Nanobody mutations at the surface of a Cohnella nanjingensis minor capsid protein

The binder covers a patch of strands and adjoining loops on the minor capsid protein of Cohnella nanjingensis. Several glutamates lie on this surface, alongside a leucine, prolines and small residues such as serine and alanine.

Target sequence: MRERHVRWNIAQNPVEILLERTSKVRAGGGYRDEKSSHGPFTVRIYMASSAGANEKSSTVGTKNVSATFSLLADASADIRAGTDVTDRFEAAGVGSFEVSDVVPIMLQGEICGYQVKLEKVT

Starting nanobody sequence: DVQLQESGGGLVQAGGSLRLSCAASGSISSFFQVGWWRQAPGKEREFVARISSSGDTLLADSVKGRFTISIDSAENTLALQMNRLKPEDTAVYYCFAYGRRVYWGQGTQVTVSS

Predicted structure:
């Protein structure tokens, strides 16, 4: 999917988000959290029912049919997931989310956008 | 649609203070957060401060201890108190509100002379 097709897809149901990023940084003999704000990014948020998808549940201690949320972003969006960084945002009418994974959409060795996995926080 | 209008910008000497205000056409308490970004000439827009609907605040490290963000619910206004201003604080300051989308004001110029 080319970058212009990614942008066109986002434009069909766009949402603006501001990311609140918590980063673990070394400070003295330990870690502290530093918070920052990133964006805004224009993205598309969508949901797939796990009952209608061929999805294996990875939730330990809870076996449920649950909705999964994903996000499509263009290549300019600096959205991160990892052990040392946590991105969170709120989307009106949808909820509060934490970014769990960021997968680049590649064409001919270039990033055209990102497919982002979300965990609903509340 | 929400409209935001900044005021209170101007020219001030280094070490001085300014208070920016932002009037909103919709209820400020209905947003996830409201706050301020700024843009210096030739630079990208950068985060300054925000206050959440629960009253929790976040300030950029570069302004922490010098700037204070507040909401006046009765006047439905957002304020940024800027103390101990430095020349590097020179920028256009934009009010923002984050709800169904990010709404922006038109900006107010702050210039800090040495």
């Amino acid at each position: 999917m080319r970058e212009r097709h990614v942008r066109w897809n986002i434009a069909q149901n766009p949402v603006e988000i501001l990311l609140e990023r918590t980063s673990k940084v070394r400070a003295g003999g330990g870690y502290r959290d530093e918070k920052s704000s990133h964006g805004p990014f224009t993205v598309r948020i969508y949901m797939a029912s796990s009952a209608g998808a061929n999805e294996k549940s990875s939730t330990v201690g809870t076996k449920n049919v649950s909705a999964t949320f994903s996000l499509l972003a263009d290549a300019s969006a600096d959205i991160r997931a990892g052990t040392d960084v946590t991105d969170r945002f709120e989307a009106a009418g949808v909820g509060s989310f934490e970014v769990s994974d960021v997968v680049p959409i590649m064409l001919q060795g270039e990033i055209c956008g990102y497919q982002v996995k979300l965990e609903k926080v509340t | 649609d929400v409209q935001l209008q900044e005021s209170g910008g101007g020219l001030v000497q280094a070490g001085g203070s300014l208070r920016l205000s932002c009037a909103a056409s919709g209820s400020i308490s209905s947003f996830f957060q409201v706050g301020w970004w700024r843009q210096a000439p030739g630079k990208e827009r950068e985060f300054v401060a925000r206050i959440s609907s629960s009253g929790d605040t976040l300030l950029a490290d570069s302004v922490k201890g010098r700037f204070t963000i507040s909401i006046d619910s009765a006047e439905n206004t957002l304020a940024l108190q800027m103390n101990r201003l430095k020349p590097e604080d020179t920028a256009v300051y934009y009010c923002f509100a984050y709800g169904r989308r990010v709404y922006w004001g038109q900006g107010t110029q702050v210039t800090v002379s040495s």

Residues are numbered sequentially along each chain, not by an antibody scheme. The nanobody's CDR3 lies against target residues E16 to L18, and its CDR1 meets E90 to A92. CDR2 reaches the target's E20 and K35, while framework side chains cover its S37 to P40.

Every structure and every change in binding here comes from computation, not experiment. Each trial mutates the nanobody and is compared with the incumbent, the best design up to that point.

Trial 1. F32→L improves predicted binding by a wide margin and becomes the incumbent. In CDR1, the phenylalanine rests against target E90, A91 and A92, and the leucine keeps E90 and A92. In CDR3, R100 gains a backbone-to-backbone hydrogen bond with target E16, while V102 stops packing against that residue. The smaller, still hydrophobic side chain may let the neighbouring loop settle better.

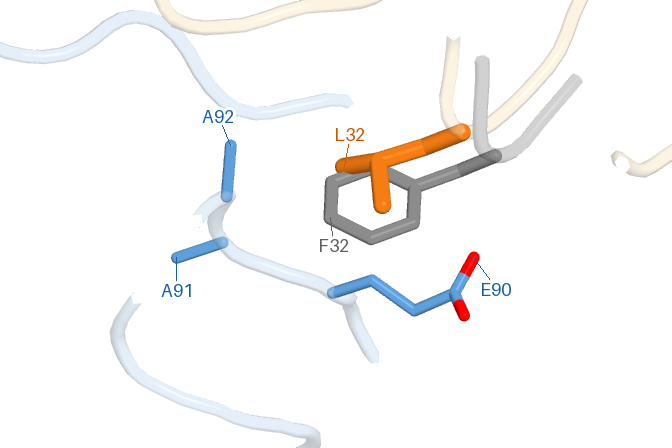
F32→L beside target E90, A91 and A92, with the old side chain in gray, the new one in orange and target residues in blue. These views use one predicted model apiece and draw its polar contacts as dashes; the text follows the consensus of the predictions, so the two can differ.

Trial 2. With Y98→D, computed binding goes down sharply. The CDR3 tyrosine lies against target I17 and L18 and hydrogen-bonds to the backbone of L18 and E90, but the variant cannot be placed reliably. Aspartate is short, normally donates no side-chain hydrogen bond and brings negative charge near target E16 and E90, any of which could be responsible.

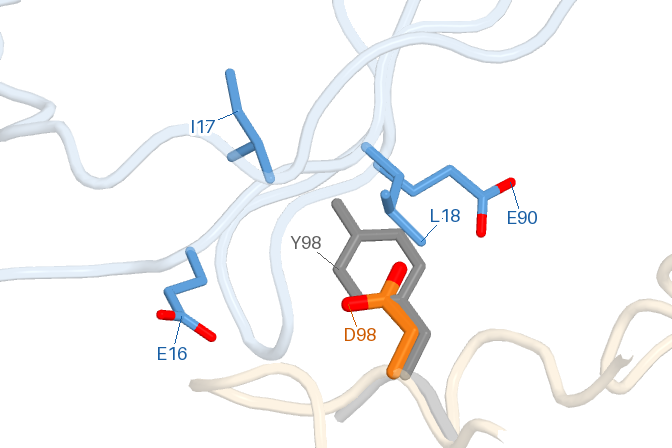
Y98→D with target E16, I17, L18 and E90.

Trial 3. L58→M leaves predicted binding essentially unchanged, so the leucine stays. This CDR2 residue touches target E20 and K35, and methionine keeps both while also reaching S36. A flexible hydrophobic chain apparently fits here, but the added contact brings no clear benefit.

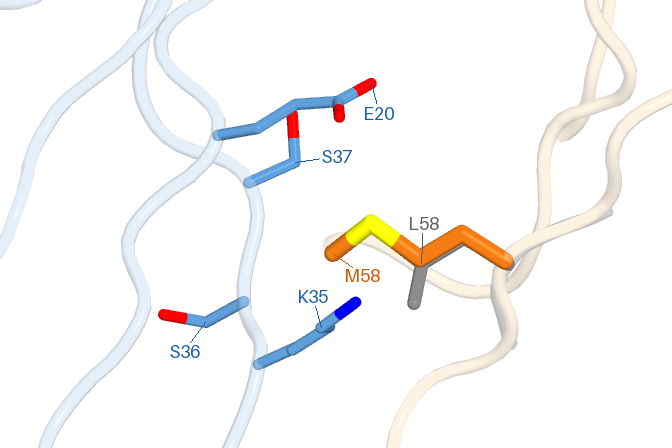
L58→M with target E20, K35, S36 and S37.

Trial 4. L58→E + Y98→D greatly reduces predicted binding. No dependable pose emerges to show what replaces the contacts of L58 with target E20 and K35, or of Y98 with I17, L18 and E90. Because Y98→D does similar damage alone, this pair says little about glutamate at 58.

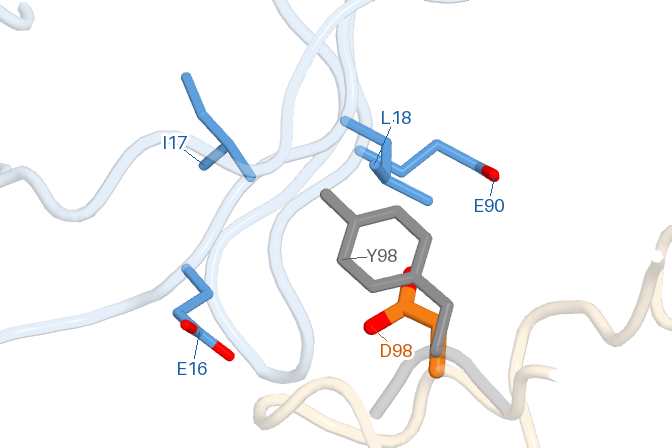
Y98→D overlaid on the incumbent's pose, with target E16, I17, L18 and E90.

Trial 5. For Y98→R + R101→K, computed binding falls steeply. In the incumbent, Y98 sits against target I17 and L18 and R101 against E16, whereas the variant's position is uncertain. Positive charge might seem suited to an acidic surface, but arginine may fit poorly in the tyrosine's place. The effects of the two mutations cannot be separated.

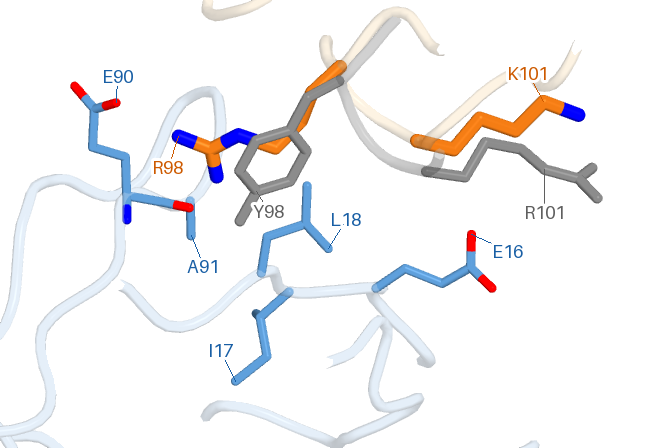
Y98→R + R101→K overlaid on the incumbent's pose, with target E16, I17, L18, E90 and A91.

Trial 6. Y98→Q improves predicted binding and is carried forward. The ring's packing against target I17 and L18 gives way to an amide that hydrogen-bonds to the backbone of E16 and E90. Nearby, R100 gains contact with target V15, and R101 eases away from E16. Glutamine probably suits the site because it can bridge separate stretches of target backbone without carrying a charge.

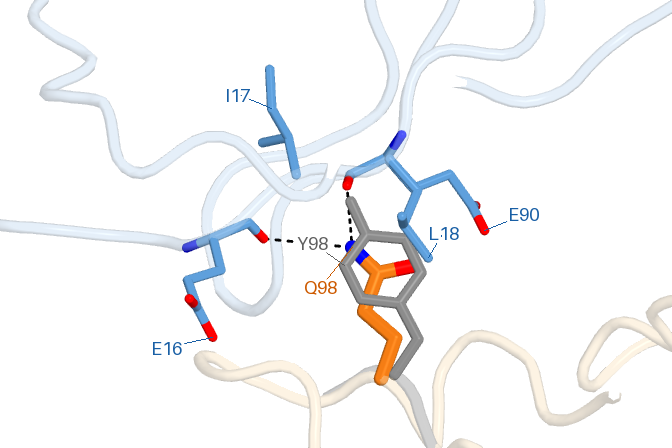
Y98→Q with target E16, I17, L18 and E90.

Trial 7. Predicted binding is much reduced by L58→I + R100→I. Isoleucine at 58 keeps target E20 but loses K35. At 100, isoleucine retains the main-chain bond to E16 and leans on A92, but gives up the arginine's contact with V15 and its hydrogen bonds to the backbone of P14 and A92. Either set of losses could account for the drop.

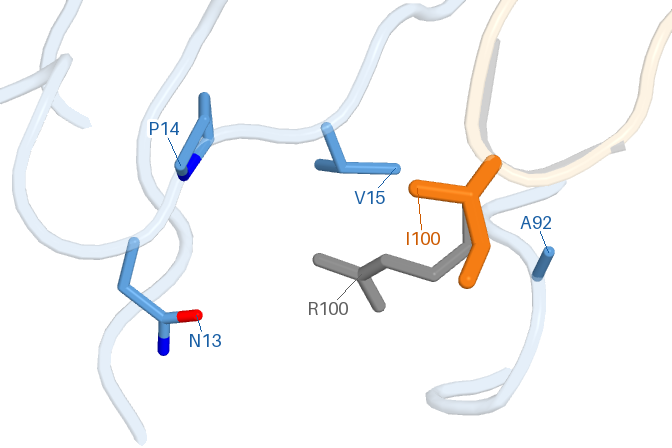
R100→I with target N13, P14, V15 and A92.

Trial 8. L58→W + R101→K sends computed binding far down. Tryptophan extends the leucine's footprint from target E20 and K35 to S36 and S37, while lysine at 101, like arginine, only grazes E16. Framework D61 also moves away from target E34, a like charge. These changes look harmless or helpful, so the contacts do not explain the result, and neither mutation can be singled out.

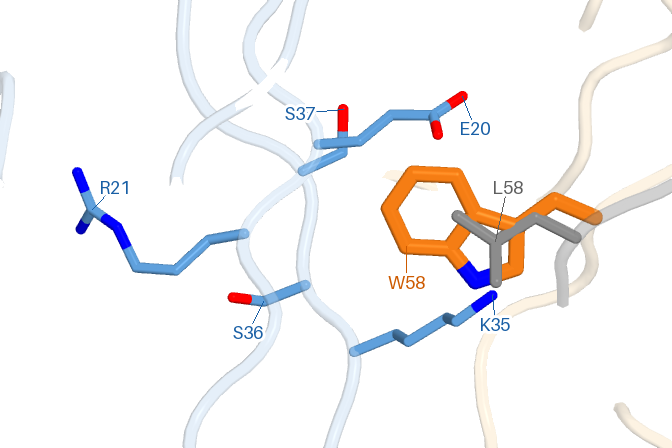
L58→W with target E20, R21, K35, S36 and S37.

Trial 9. After V102→G, predicted binding is sharply reduced. The CDR3 valine forms a backbone hydrogen bond with target E16 and nestles against L18 and P40, whereas glycine hardly reaches E16. Framework W37 shifts from target S37 toward L18, G39 and P40, F96 loses target L18, and R100 loses its bond to P14. Removing the side chain probably leaves a gap and loosens the loop, unsettling its neighbours.

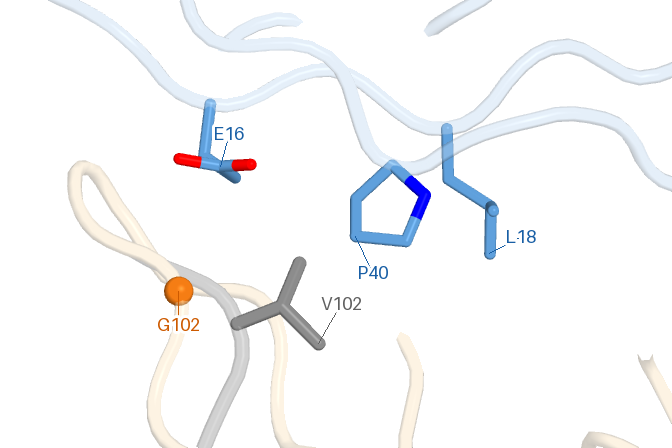
V102→G with target E16, L18 and P40.

Trial 10. R50→E causes a large fall in computed binding. The CDR2 arginine forms a salt bridge with target E20, and the variant finds no convincing pose. Reversing the charge presumably turns that attraction into repulsion, although it does not reveal how a neutral residue would fare.

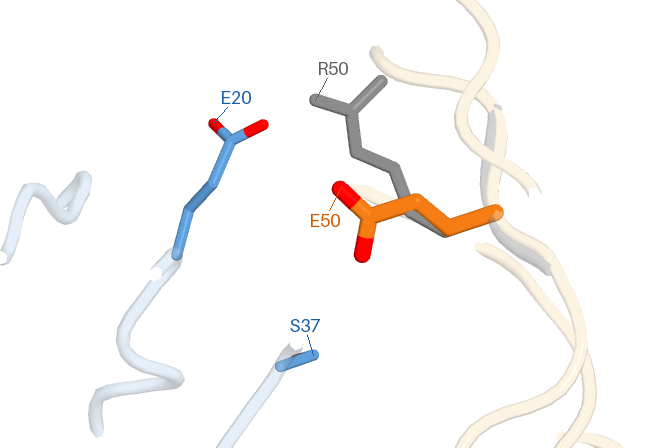
R50→E overlaid on the incumbent's pose, with target E20 and S37.

Trial 11. With L58→R, predicted binding is about the same, and the incumbent stands. Arginine preserves the packing against target E20 and K35, adding a salt bridge to E20 and a hydrogen bond to S37. The cost of stripping water from these groups and immobilizing a long chain may offset the new bonds.

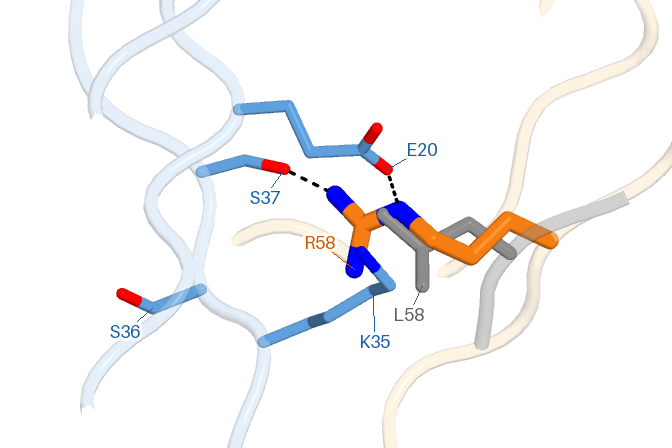
L58→R with target E20, K35, S36 and S37.

Trial 12. G99→R makes no real difference to computed binding and is not kept. Glycine and arginine alike only skim target E16 and A92 from this CDR3 position. Elsewhere, D61 comes to rest against target E34, and V102 against E16. The new positive charge finds no close partner, which may be why it adds nothing.

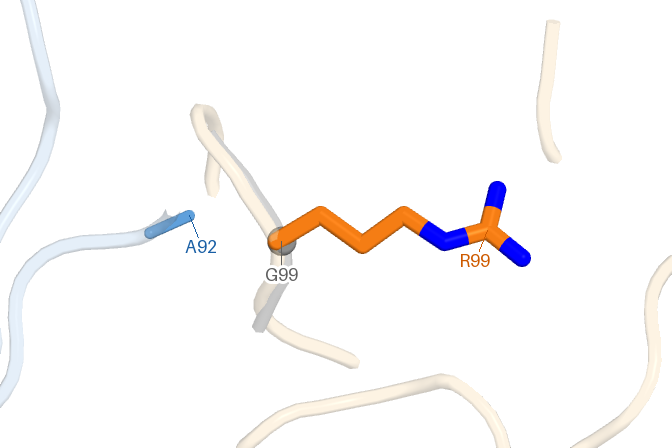
G99→R with target A92.

Trial 13. L32→F, which restores the starting residue, strongly reduces predicted binding. The incumbent's leucine touches target E90, A91 and A92, but with phenylalanine the complex no longer has a reliable pose. This agrees with trial 1, now with glutamine at 98, and suggests that leucine fits here better than an aromatic ring.

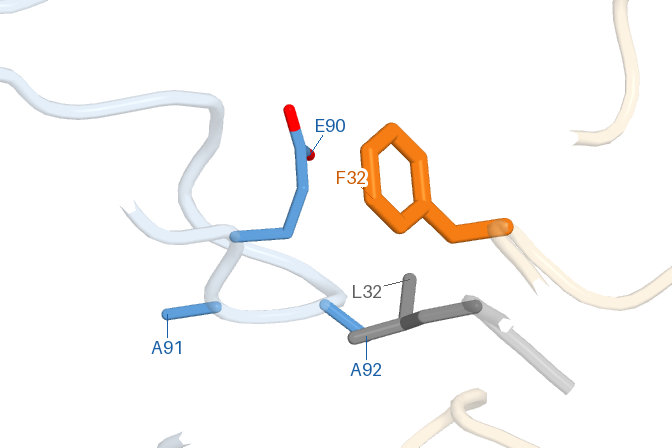
L32→F with target E90, A91 and A92.

Trial 14. Computed binding drops heavily with Q33→D. This CDR1 glutamine only brushes target L18, yet the variant cannot be positioned with confidence. So light a contact does not explain the loss. Possibly a negative charge is unwelcome beside the leucine on this acidic surface, or the glutamine supports the nanobody's own loops.

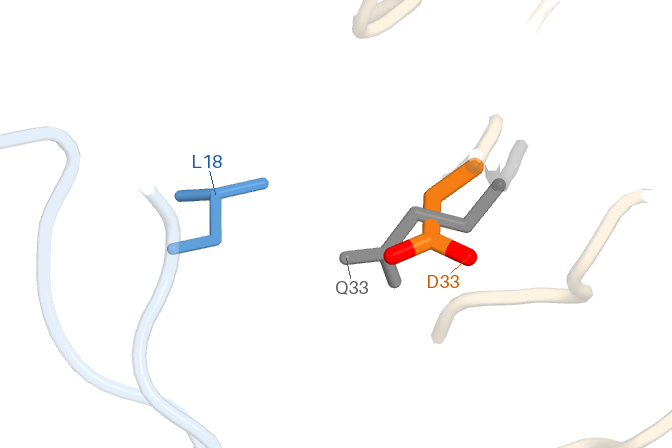
Q33→D with target L18.

Trial 15. T57→I + R101→F raises computed binding, and both mutations join the incumbent. Position 57 in CDR2 has no consistent target contact before or after. At 101, an arginine that scarcely meets target E16 becomes a ring lying against P14 and E16. V102 also gains packing against E16, while R100 loses target V15. Aromatic rings often sit well on proline, making F101 a plausible contributor, but neither mutation is tested alone.

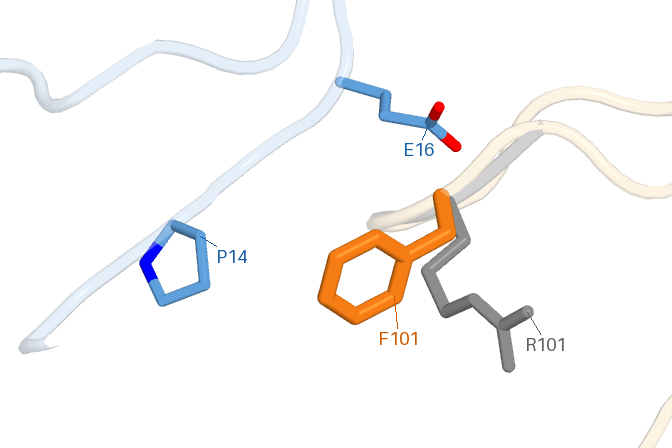
R101→F with target P14 and E16.

Trial 16. Q98→I leaves predicted binding greatly reduced. The glutamine now touches target L18 as well as bonding to the backbone of E16 and E90, and the isoleucine variant has no trustworthy pose. Hydrophobic contact alone seems insufficient here. Tyrosine and glutamine, the residues that support a pose, are both uncharged and able to donate a hydrogen bond.

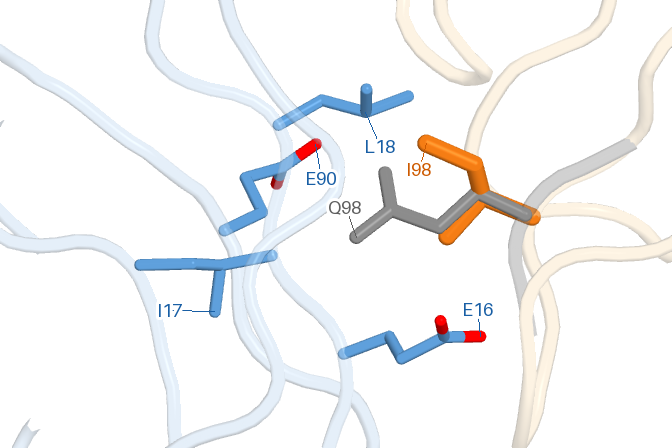
Q98→I overlaid on the incumbent's pose, with target E16, I17, L18 and E90.

Trial 17. With L58→Y, computed binding goes down a long way. Leucine rests on target K35, whereas tyrosine makes only glancing contact with E20. Q98 also loses target L18, although R100 regains V15 and D61 moves away from E34. Since methionine and arginine are tolerated, a rigid ring may be harder to accommodate than a flexible chain, which would also fit the tryptophan variant.

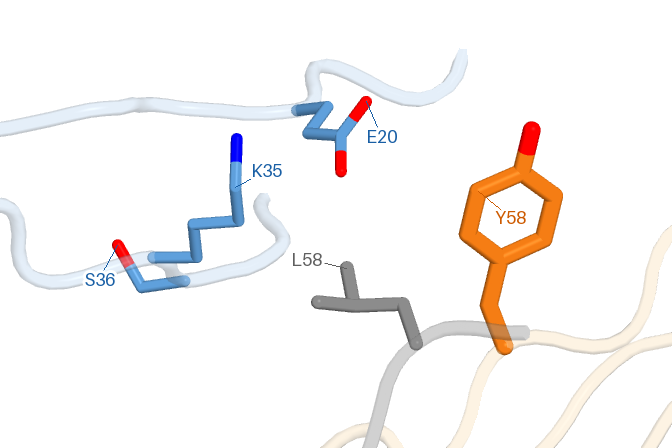
L58→Y with target E20, K35 and S36.

Trial 18. L32→Q + F101→R brings a large reduction in predicted binding. Of the leucine's partners, target E90, A91 and A92, glutamine keeps only A92. Arginine at 101 loses P14 and is left at the fringe of E16. V102 also stops packing against target E16, while L58 picks up E20. Both mutated sites lose hydrophobic contact, and their shares of the drop are unknown.

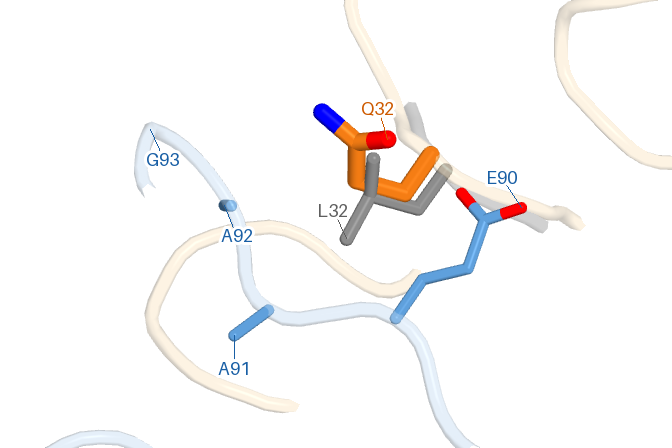
L32→Q with target E90, A91, A92 and G93.

Trial 19. Predicted binding is effectively unchanged by R100→H, so the arginine remains. Histidine gives up the hydrogen bond to target N13 and gains contact with V15. It keeps both the bond to the backbone of P14 and the main-chain pairing with E16. These shared bonds may matter more than a full positive charge.

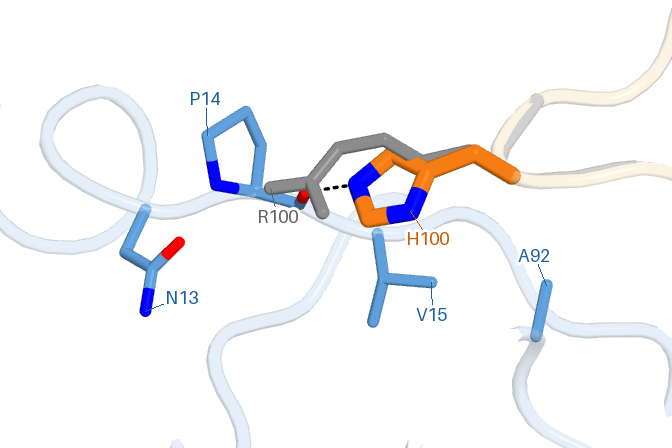
R100→H with target N13, P14, V15 and A92.

The best design overall is the incumbent from trial 15, carrying F32→L + T57→I + Y98→Q + R101→F. Its interface is modelled with confidence, and its predicted binding is much improved over the start.

Final nanobody sequence: DVQLQESGGGLVQAGGSLRLSCAASGSISSFLQVGWWRQAPGKEREFVARISSSGDILLADSVKGRFTISIDSAENTLALQMNRLKPEDTAVYYCFAQGRFVYWGQGTQVTVSS

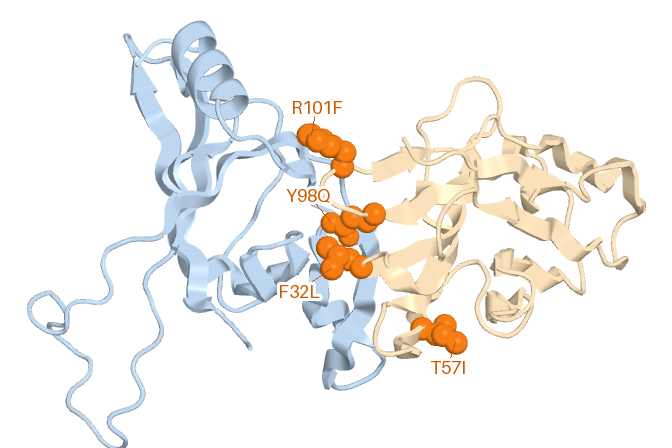
The whole final complex, with the target in pale blue, the binder in pale orange and side chains that differ from the start as orange spheres.

Against this target, the predictions favor a CDR3 that hydrogen-bonds to exposed backbone and covers the hydrophobic residues beside it. Binder position 98 does best with a neutral amide linking target E16 and E90. Position 100 accepts arginine or histidine, each bonding to the backbone of target P14. Valine at 102 covers target L18 and P40, and phenylalanine at 101 covers P14 and E16, although its benefit is seen only together with I57.

Outside CDR3, the predictions favor leucine at 32 against target E90 to A92, glutamine at 33 beside L18, and arginine at 50 opposite E20. Position 58 takes leucine, methionine or arginine about equally well, each touching target K35. The binder's W37, F47, F96 and W104 supply aromatic packing against target L18, S37, H38 and P40, but they are never varied, so their importance is untested.

The substitutions to avoid, on these predictions, are acidic residues at 33, 50 or 98, phenylalanine at 32, tyrosine at 58, isoleucine at 98 and glycine at 102. Extra contacts or positive charges do not by themselves improve computed binding on this acidic surface, where the fit of each side chain appears to count for more.